# Reading a nanobody's interface with peptide deformylase

The starting design is a nanobody that rests against peptide deformylase from Rhodobacterales, using both its CDR loops and its framework.

Target sequence: MSVLPILKWPDPRLTETCVPIDEVTDDIRTLAADMLETMYAAPGRGLAAPQVGAMVRMFVMDVGWKEGKSDPLICINPMLQEVGEDRVSNDEGCLSIPGVRASVNRPAQVQMVWSSLEGARYVQSFDGFAAACAQHELDHLDGIVTFDHLDAATRAALEADYEAQQ

Starting nanobody: QWQLVESGGGLVQAGGSLRLSCTASGFTGIINIAGWYRQTAGNEREWVAFISSGGNTDYADSVKGRFTISRDNAKNTVYLQMNSLKPEDTAVYYCAAMAFEISLRWHWGQGTPVTVSS

Folding the sequences together gives this model.
Amino acid sequence: MSVLPILKWPDPRLTETCVPIDEVTDDIRTLAADMLETMYAAPGRGLAAPQVGAMVRMFVMDVGWKEGKSDPLICINPMLQEVGEDRVSNDEGCLSIPGVRASVNRPAQVQMVWSSLEGARYVQSFDGFAAACAQHELDHLDGIVTFDHLDAATRAALEADYEAQQ
Amino acid sequence: QWQLVESGGGLVQAGGSLRLSCTASGFTGIINIAGWYRQTAGNEREWVAFISSGGNTDYADSVKGRFTISRDNAKNTVYLQMNSLKPEDTAVYYCAAMAFEISLRWHWGQGTPVTVSS
Repeated sequence: MSVLPILKWPDPRLTETCVPIDEVTDDIRTLAADMLETMYAAPGRGLAAPQVGAMVRMFVMDVGWKEGKSDPLICINPMLQEVGEDRVSNDEGCLSIPGVRASVNRPAQVQMVWSSLEGARYVQSFDGFAAACAQHELDHLDGIVTFDHLDAATRAALEADYEAQQ
Repeated sequence: QWQLVESGGGLVQAGGSLRLSCTASGFTGIINIAGWYRQTAGNEREWVAFISSGGNTDYADSVKGRFTISRDNAKNTVYLQMNSLKPEDTAVYYCAAMAFEISLRWHWGQGTPVTVSS
């Protein structure tokens, strides 16, 4: 198992749509473990496969680990099943856009469906920060980054700030 | 199975320093991530600092610049150097570690109390 390099904006793979995982191979199991190690080492609370250059529909998430409430998820072929009516804005950072935090408006509650490494189907409702995190990671699988949620003026300012920090 | 043992806690005056140690026993592989948490009565544990196997570190804002996490892989030991201690740093400090070759679950120490008197 190893810590993988995290791709940084504007790497073009961050804007590409990932392909579904048809079979959980040993390579996929290794990738999942490496993604968890990479997420914890960064540190982060979520990491999507395209952020480490793997263009497959998988993300990992553990929103409570810094608070001592670790519950890691490995989500294969995730999708939203239900989306709540209430919306909330949260400050979001991204491991692929270091030093930038943006206010992103999202559904406050979502229900997500995914497959485990063992092929079992899971359904889980998320609220609070977990809902924001799950949607953030799902976005990466569709080539959507934090900037894509912002108006043009706000995005231009934050991209300029990011480029200046490079 | 394997155990994490904390040491180095105690009573110290505000502005003082302590060095916590956490030694892993019963394990010879790689600790992929290790860290320190702390807990006050009636509150949830909160993270303090983390260090990866490659030496990447991060700190909670409340301790940044005052605390330093380090590791000695030959001794299977993780350290927390706590400088410029404040009364609000008073807590039970817990070591936590994950070894991916064993499992994807955090392993916890039993804690070492730190009291910072004003």

Numbering is sequential along each chain, not an antibody scheme. The nanobody's I33, M98 and W106 gather around Y40 on a target helix, while F100 and L104 meet the same helix nearby. Framework residues Y37, E44, W47 and W108 lie along the target loop from W65 to K69.

All structures and binding outcomes here come from computation rather than measurement. Each variant makes substitutions in the reference, the best nanobody so far.

## 1. Positions 100 and 106

Is F to A at position 100, with W to H at position 106, worth pursuing? No, it is predicted to bind worse. In CDR3, F100 touches the target's M1 and E37, while W106 lies against Y40 and hydrogen-bonds to S70. The variant has no reliable pose, so lost nonpolar surface is only a possible cause.

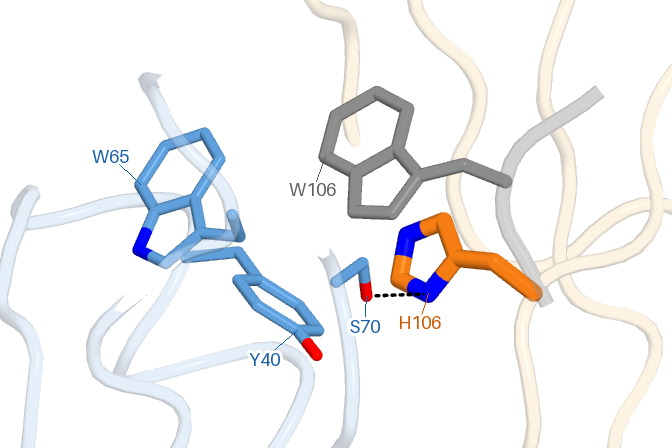
W to H at position 106, with the old side chain gray, the new one orange, and target Y40, W65 and S70 blue. Only one of the repeated predictions is pictured each time, with dashes for its possible hydrogen bonds; the text follows the consensus of the predictions, so the two can differ.

## 2. Positions 32 and 100

Does N to L at position 32, with F to V at position 100, damage binding? It does; predicted binding suffers. N32 in CDR1 only grazes target E37, which F100 also contacts. The variant cannot be placed with confidence, and neither substitution can be blamed alone.

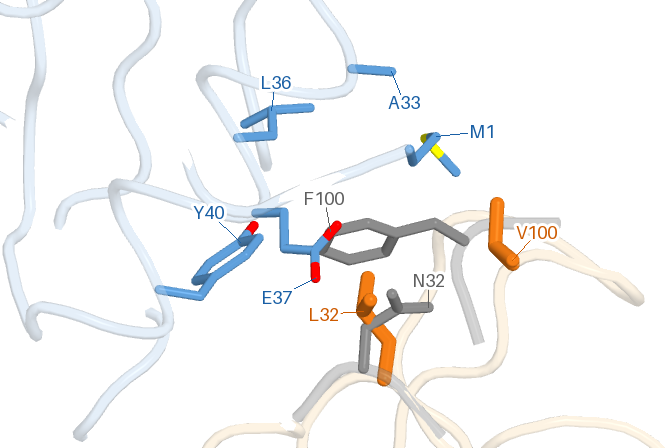
N to L at position 32 and F to V at position 100, overlaid on the earlier pose near target M1, L36 and E37.

## 3. Positions 58 and 100

Would D to N at position 58, with F to L at position 100, mature affinity? Yes, predicted affinity rises greatly, and this becomes the reference. N58 in CDR2 keeps the contact with target P43 and adds a hydrogen bond to the A41 backbone. L100 trades target M1 and E37 for A33 and L36, a nonpolar patch that plausibly suits leucine. The nanobody's M98 and L104 also reach target P72, and its N56 reaches V3. Either substitution could drive the gain.

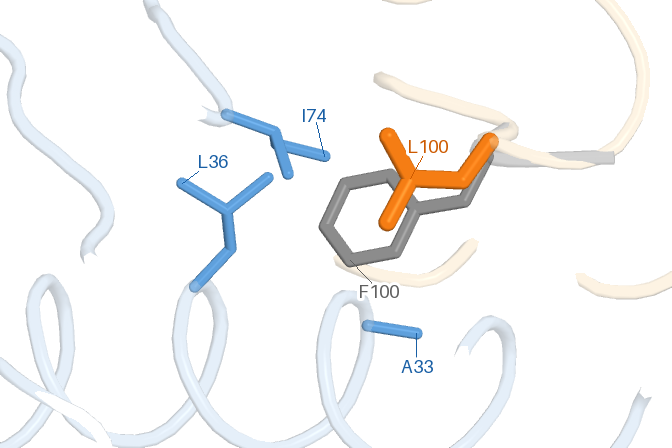
F to L at position 100, with the earlier nanobody overlaid on the variant's pose near target A33, L36 and I74.

## 4. Positions 56 and 105

Does N to D at position 56, with R to G at position 105, raise, lower or preserve binding? It raises predicted binding, and both substitutions carry forward. Residue 56 stays against target V3, and G105 brushes target P72 where arginine has no steady partner. The nanobody's R45 gains a backbone hydrogen bond with target G68, its N58 switches backbone partners from A41 to Y40, and its Y37 loses packing against W65. The benefit may come from this resettling.

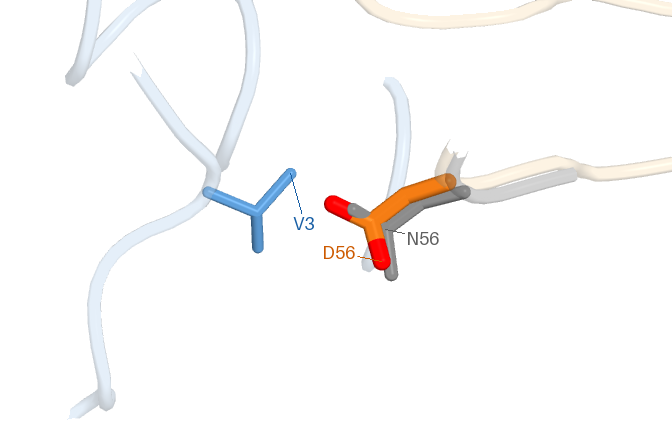
N to D at position 56, beside target V3.

## 5. Position 52

Is S to N at position 52 worth pursuing? No, it is expected to bind worse. Both side chains rest against target E37, so the contacts leave the loss unexplained.

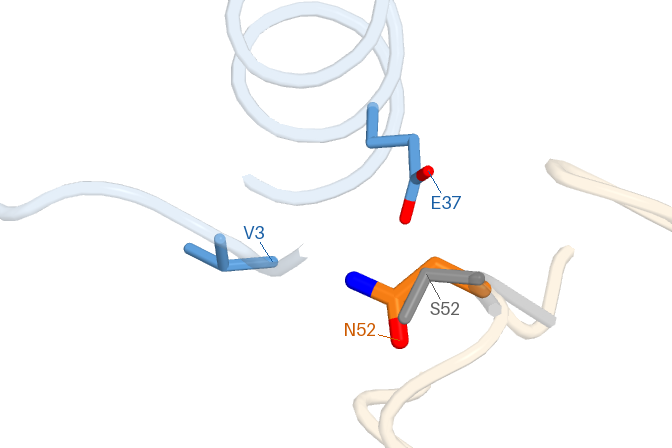
S to N at position 52, with target V3 and E37.

## 6. Position 54

Does G to D at position 54 damage binding? It does, severely, in the prediction. Glycine scarcely meets target E37. Aspartate reaches target S2 and hydrogen-bonds to the V3 backbone, but brings its negative charge close to E37. Repulsion probably contributes to the loss.

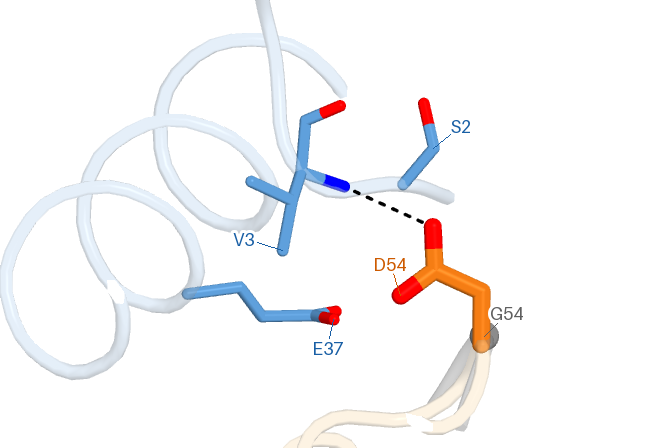
G to D at position 54, with target S2, V3 and E37.

## 7. Positions 50 and 58

Would F to Y at position 50, with N to M at position 58, mature affinity? No, computed affinity erodes sharply. Tyrosine keeps phenylalanine's contacts with target Y40 and W65. Methionine lies against target Y40, A41 and P43 but gives up asparagine's hydrogen bond to the Y40 backbone. That loss or a poorly accommodated tyrosine hydroxyl could be responsible.

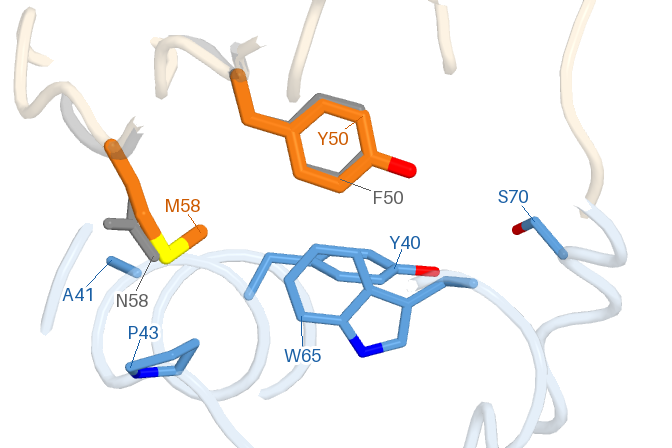
F to Y at position 50 and N to M at position 58, with target Y40, A41, P43 and W65.

## 8. Positions 33 and 105

What does I to F at position 33, with G to P at position 105, do to binding? It lowers predicted binding greatly. In the reference, I33 sits on target Y40 and G105 skims P72. A bulky ring might crowd the helix, or proline might constrain CDR3, but no dependable pose emerges to check either idea.

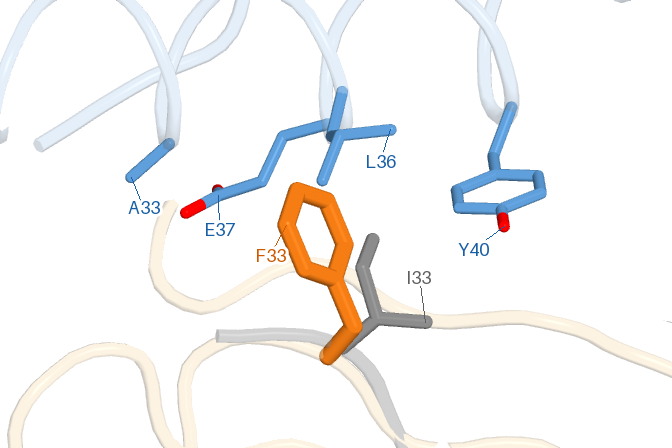
I to F at position 33, overlaid on the earlier pose near target L36, E37 and Y40.

## 9. Positions 50 and 53

Is F to Y at position 50, with S to D at position 53, worth pursuing? No, it is predicted to bind far worse. F50 contacts target Y40 and W65, while S53 hydrogen-bonds to target E37 through both backbone and side chain. Aspartate could repel that glutamate, though the variant's placement is uncertain and tyrosine remains a suspect.

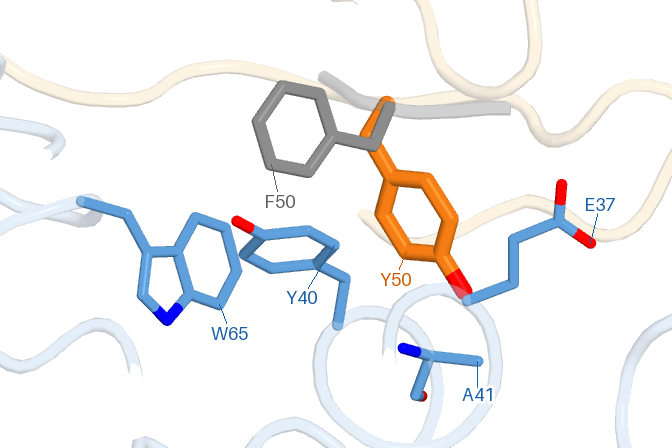
F to Y at position 50, with target E37, Y40, A41 and W65.

## 10. Positions 32 and 104

Does N to R at position 32, with L to F at position 104, damage binding? It doesn't; modelled binding is about the same, and the reference stays. Where N32 simply touches target E37, arginine forms salt bridges with D34 and E37. F104 keeps target I74 but exchanges P72 and L73 for A33, L36 and L117. Losses elsewhere, including the nanobody's R45 backbone bond, may offset these gains.

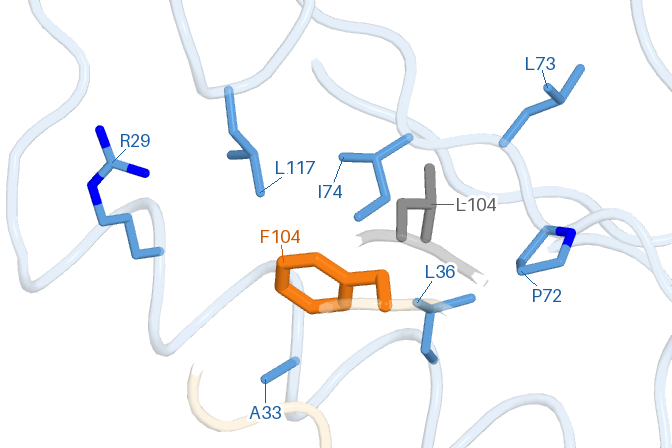
L to F at position 104, with target A33, L36, P72, L73, I74 and L117.

## 11. Positions 32 and 106

Would N to K at position 32, with W to Q at position 106, mature affinity? No, predicted affinity falls steeply. Despite its positive charge, lysine makes less contact with target E37 than asparagine does. Glutamine touches target S70 but loses tryptophan's hydrogen bond there and its contact with Y40. Uncovering Y40 is a plausible cost.

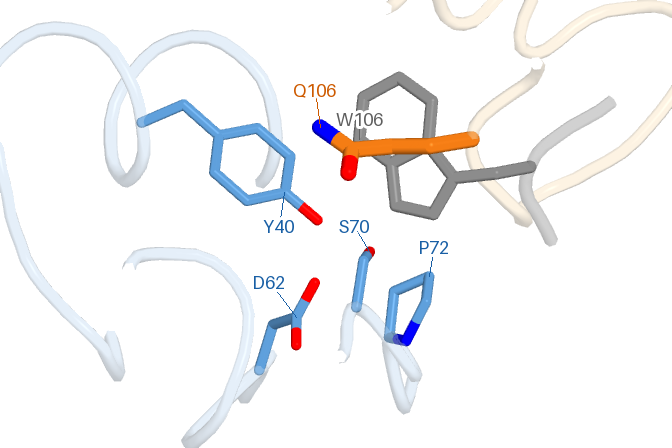
W to Q at position 106, with target Y40, D62, S70 and P72.

## 12. Position 33

Does I to H at position 33 raise, lower or preserve binding? It lowers computed binding sharply. Isoleucine offers target Y40 a branched, nonpolar surface that a polar ring may replace poorly, although the variant yields no trustworthy pose.

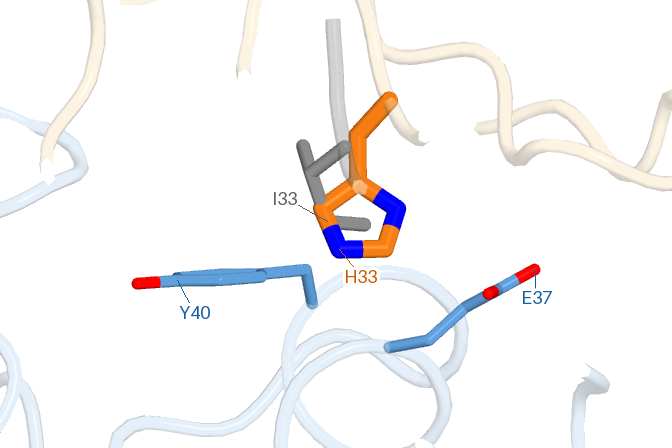
I to H at position 33, with target E37 and Y40.

## 13. Positions 50 and 106

Is F to L at position 50, with W to T at position 106, worth pursuing? No, it is expected to bind far worse. Leucine still reaches target Y40 and W65. Threonine keeps a hydrogen bond to target S70 but leaves Y40, and the nanobody's R45 loses its bond to G68. The S70 bond seems insufficient to make up for two smaller side chains.

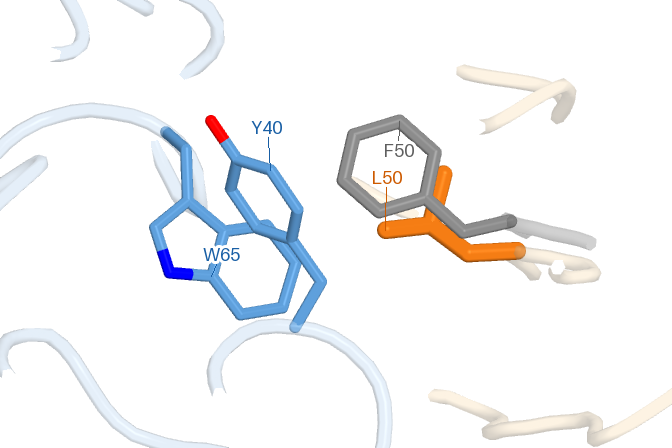
F to L at position 50, with target Y40 and W65.

## 14. Position 54

Does G to A at position 54 damage binding? It does; predicted binding suffers. Glycine only grazes target E37, while alanine makes a backbone hydrogen bond with target S2, so the contacts offer no clear cause. Since aspartate also does poorly, this turn may need glycine's small size or backbone freedom.

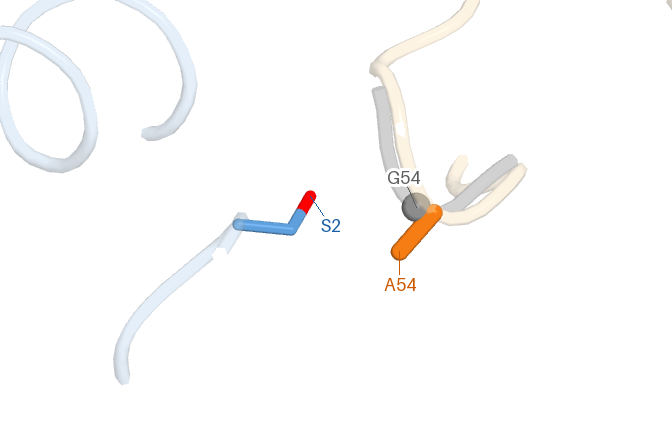
G to A at position 54, beside target S2.

## 15. Position 106

Would W to F at position 106 mature affinity? Yes, predicted affinity improves, and this becomes the reference. Phenylalanine gives up the hydrogen bond to target S70 but nestles against both Y40 and S70. The nanobody's Y37 regains packing against target W65, while its N58 loses the bond to Y40. A nonpolar ring on Y40 appears to matter more than bonding to S70.

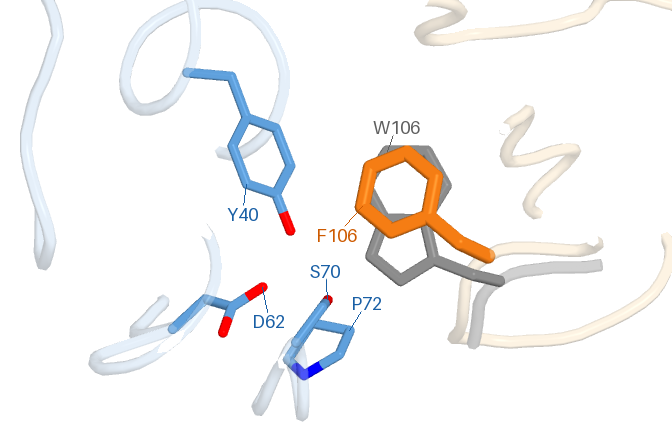
W to F at position 106, with target Y40, D62, S70 and P72.

## 16. Position 33

What does I to W at position 33 do to binding? It lowers modelled binding greatly. Tryptophan extends beyond target Y40 to M1, L36 and E37, even hydrogen-bonding to E37. However, the nanobody's N32 and R45 lose hydrogen bonds, and its F50 leaves target W65. The large ring probably pushes the wider interface out of place.

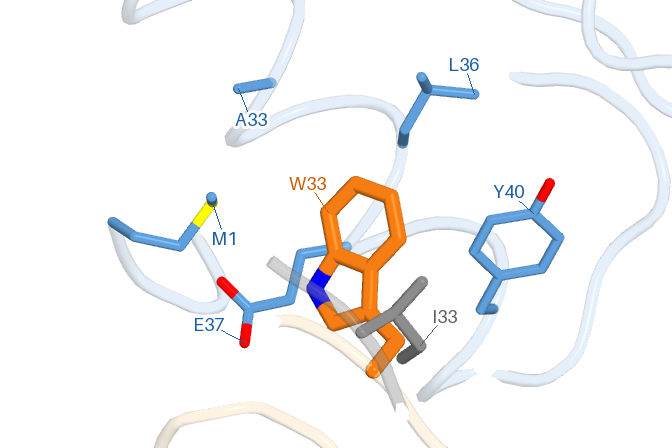
I to W at position 33, with target M1, L36, E37 and Y40.

## 17. Positions 58 and 104

Is N to L at position 58, with L to T at position 104, worth pursuing? No, it is predicted to bind far worse. Residue 58 retains target A41 and P43. L104 covers the target's nonpolar P72, L73 and I74, whereas the smaller, more polar threonine hardly reaches P72 and I74.

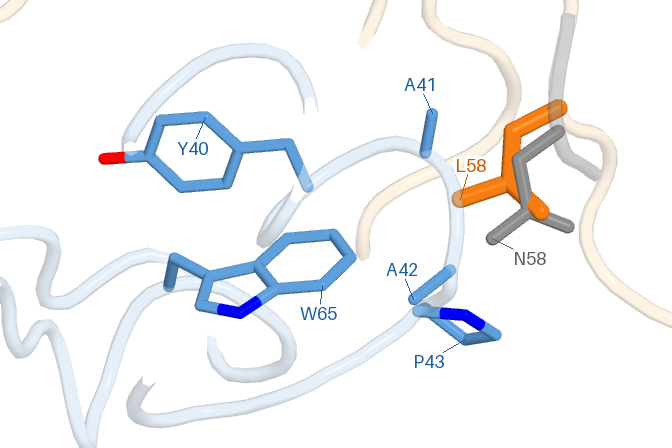
N to L at position 58, with target Y40, A41, A42 and P43.

## 18. Position 58

Does N to L at position 58 alone damage binding? It doesn't; predicted binding holds about steady, and the reference stays. Both side chains contact target A41 and P43, though the nanobody's G54 loses a backbone bond with target S2. This points to threonine at position 104 as the likely cause of the previous variant's loss.

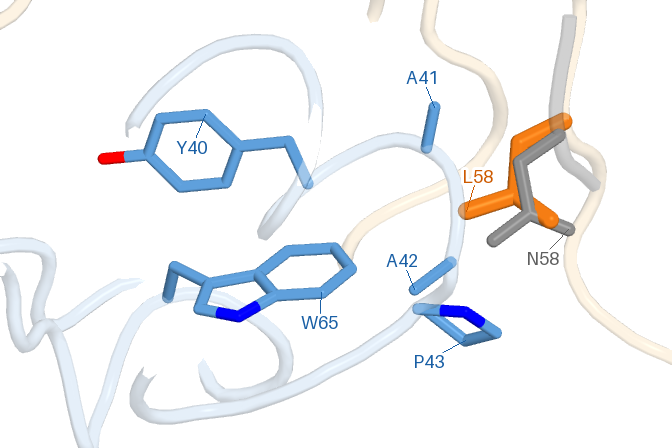
N to L at position 58, with target A41, P43 and W65.

## What this target wants

The best design is variant 15, predicted to bind far better than the start. It carries D to N at position 58, F to L at position 100, N to D at position 56, R to G at position 105 and W to F at position 106.

Final nanobody: QWQLVESGGGLVQAGGSLRLSCTASGFTGIINIAGWYRQTAGNEREWVAFISSGGDTNYADSVKGRFTISRDNAKNTVYLQMNSLKPEDTAVYYCAAMALEISLGFHWGQGTPVTVSS

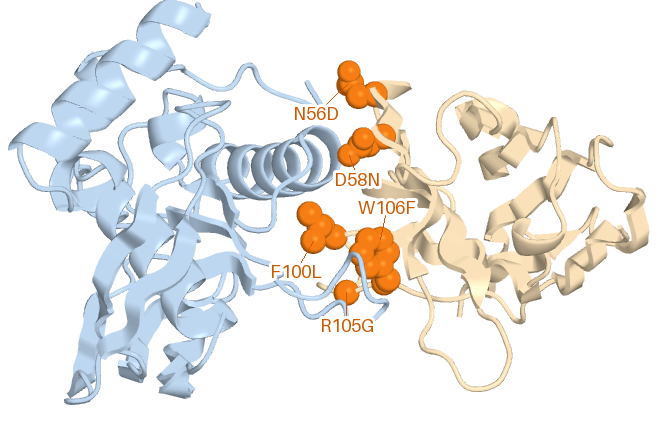
The final complex, with the target pale blue, the nanobody pale orange and side chains that differ from the start as orange spheres.

The predictions favor surrounding target Y40 with the nanobody's nonpolar I33, F50, M98 and F106, with single substitutions supporting the choices at 33 and 106. They also favor leucine at 100, against target A33 and L36, and a substantial nonpolar residue at 104, near target I74, though that evidence comes from paired substitutions.

Near target E37 and the N-terminus, they favor keeping CDR2 small with S52, S53 and G54, while position 58 accepts asparagine or leucine. Framework Y37, E44, R45 and W47, never varied here, hold the target's W65 to K69 loop through hydrogen bonds to its backbone and a salt bridge.

The predictions argue against rings at 33, any side chain at 54, acidic residues beside target E37, and polar replacements at 104 or 106. They favor a side chain that preserves the surrounding fit over one that merely touches more of the target.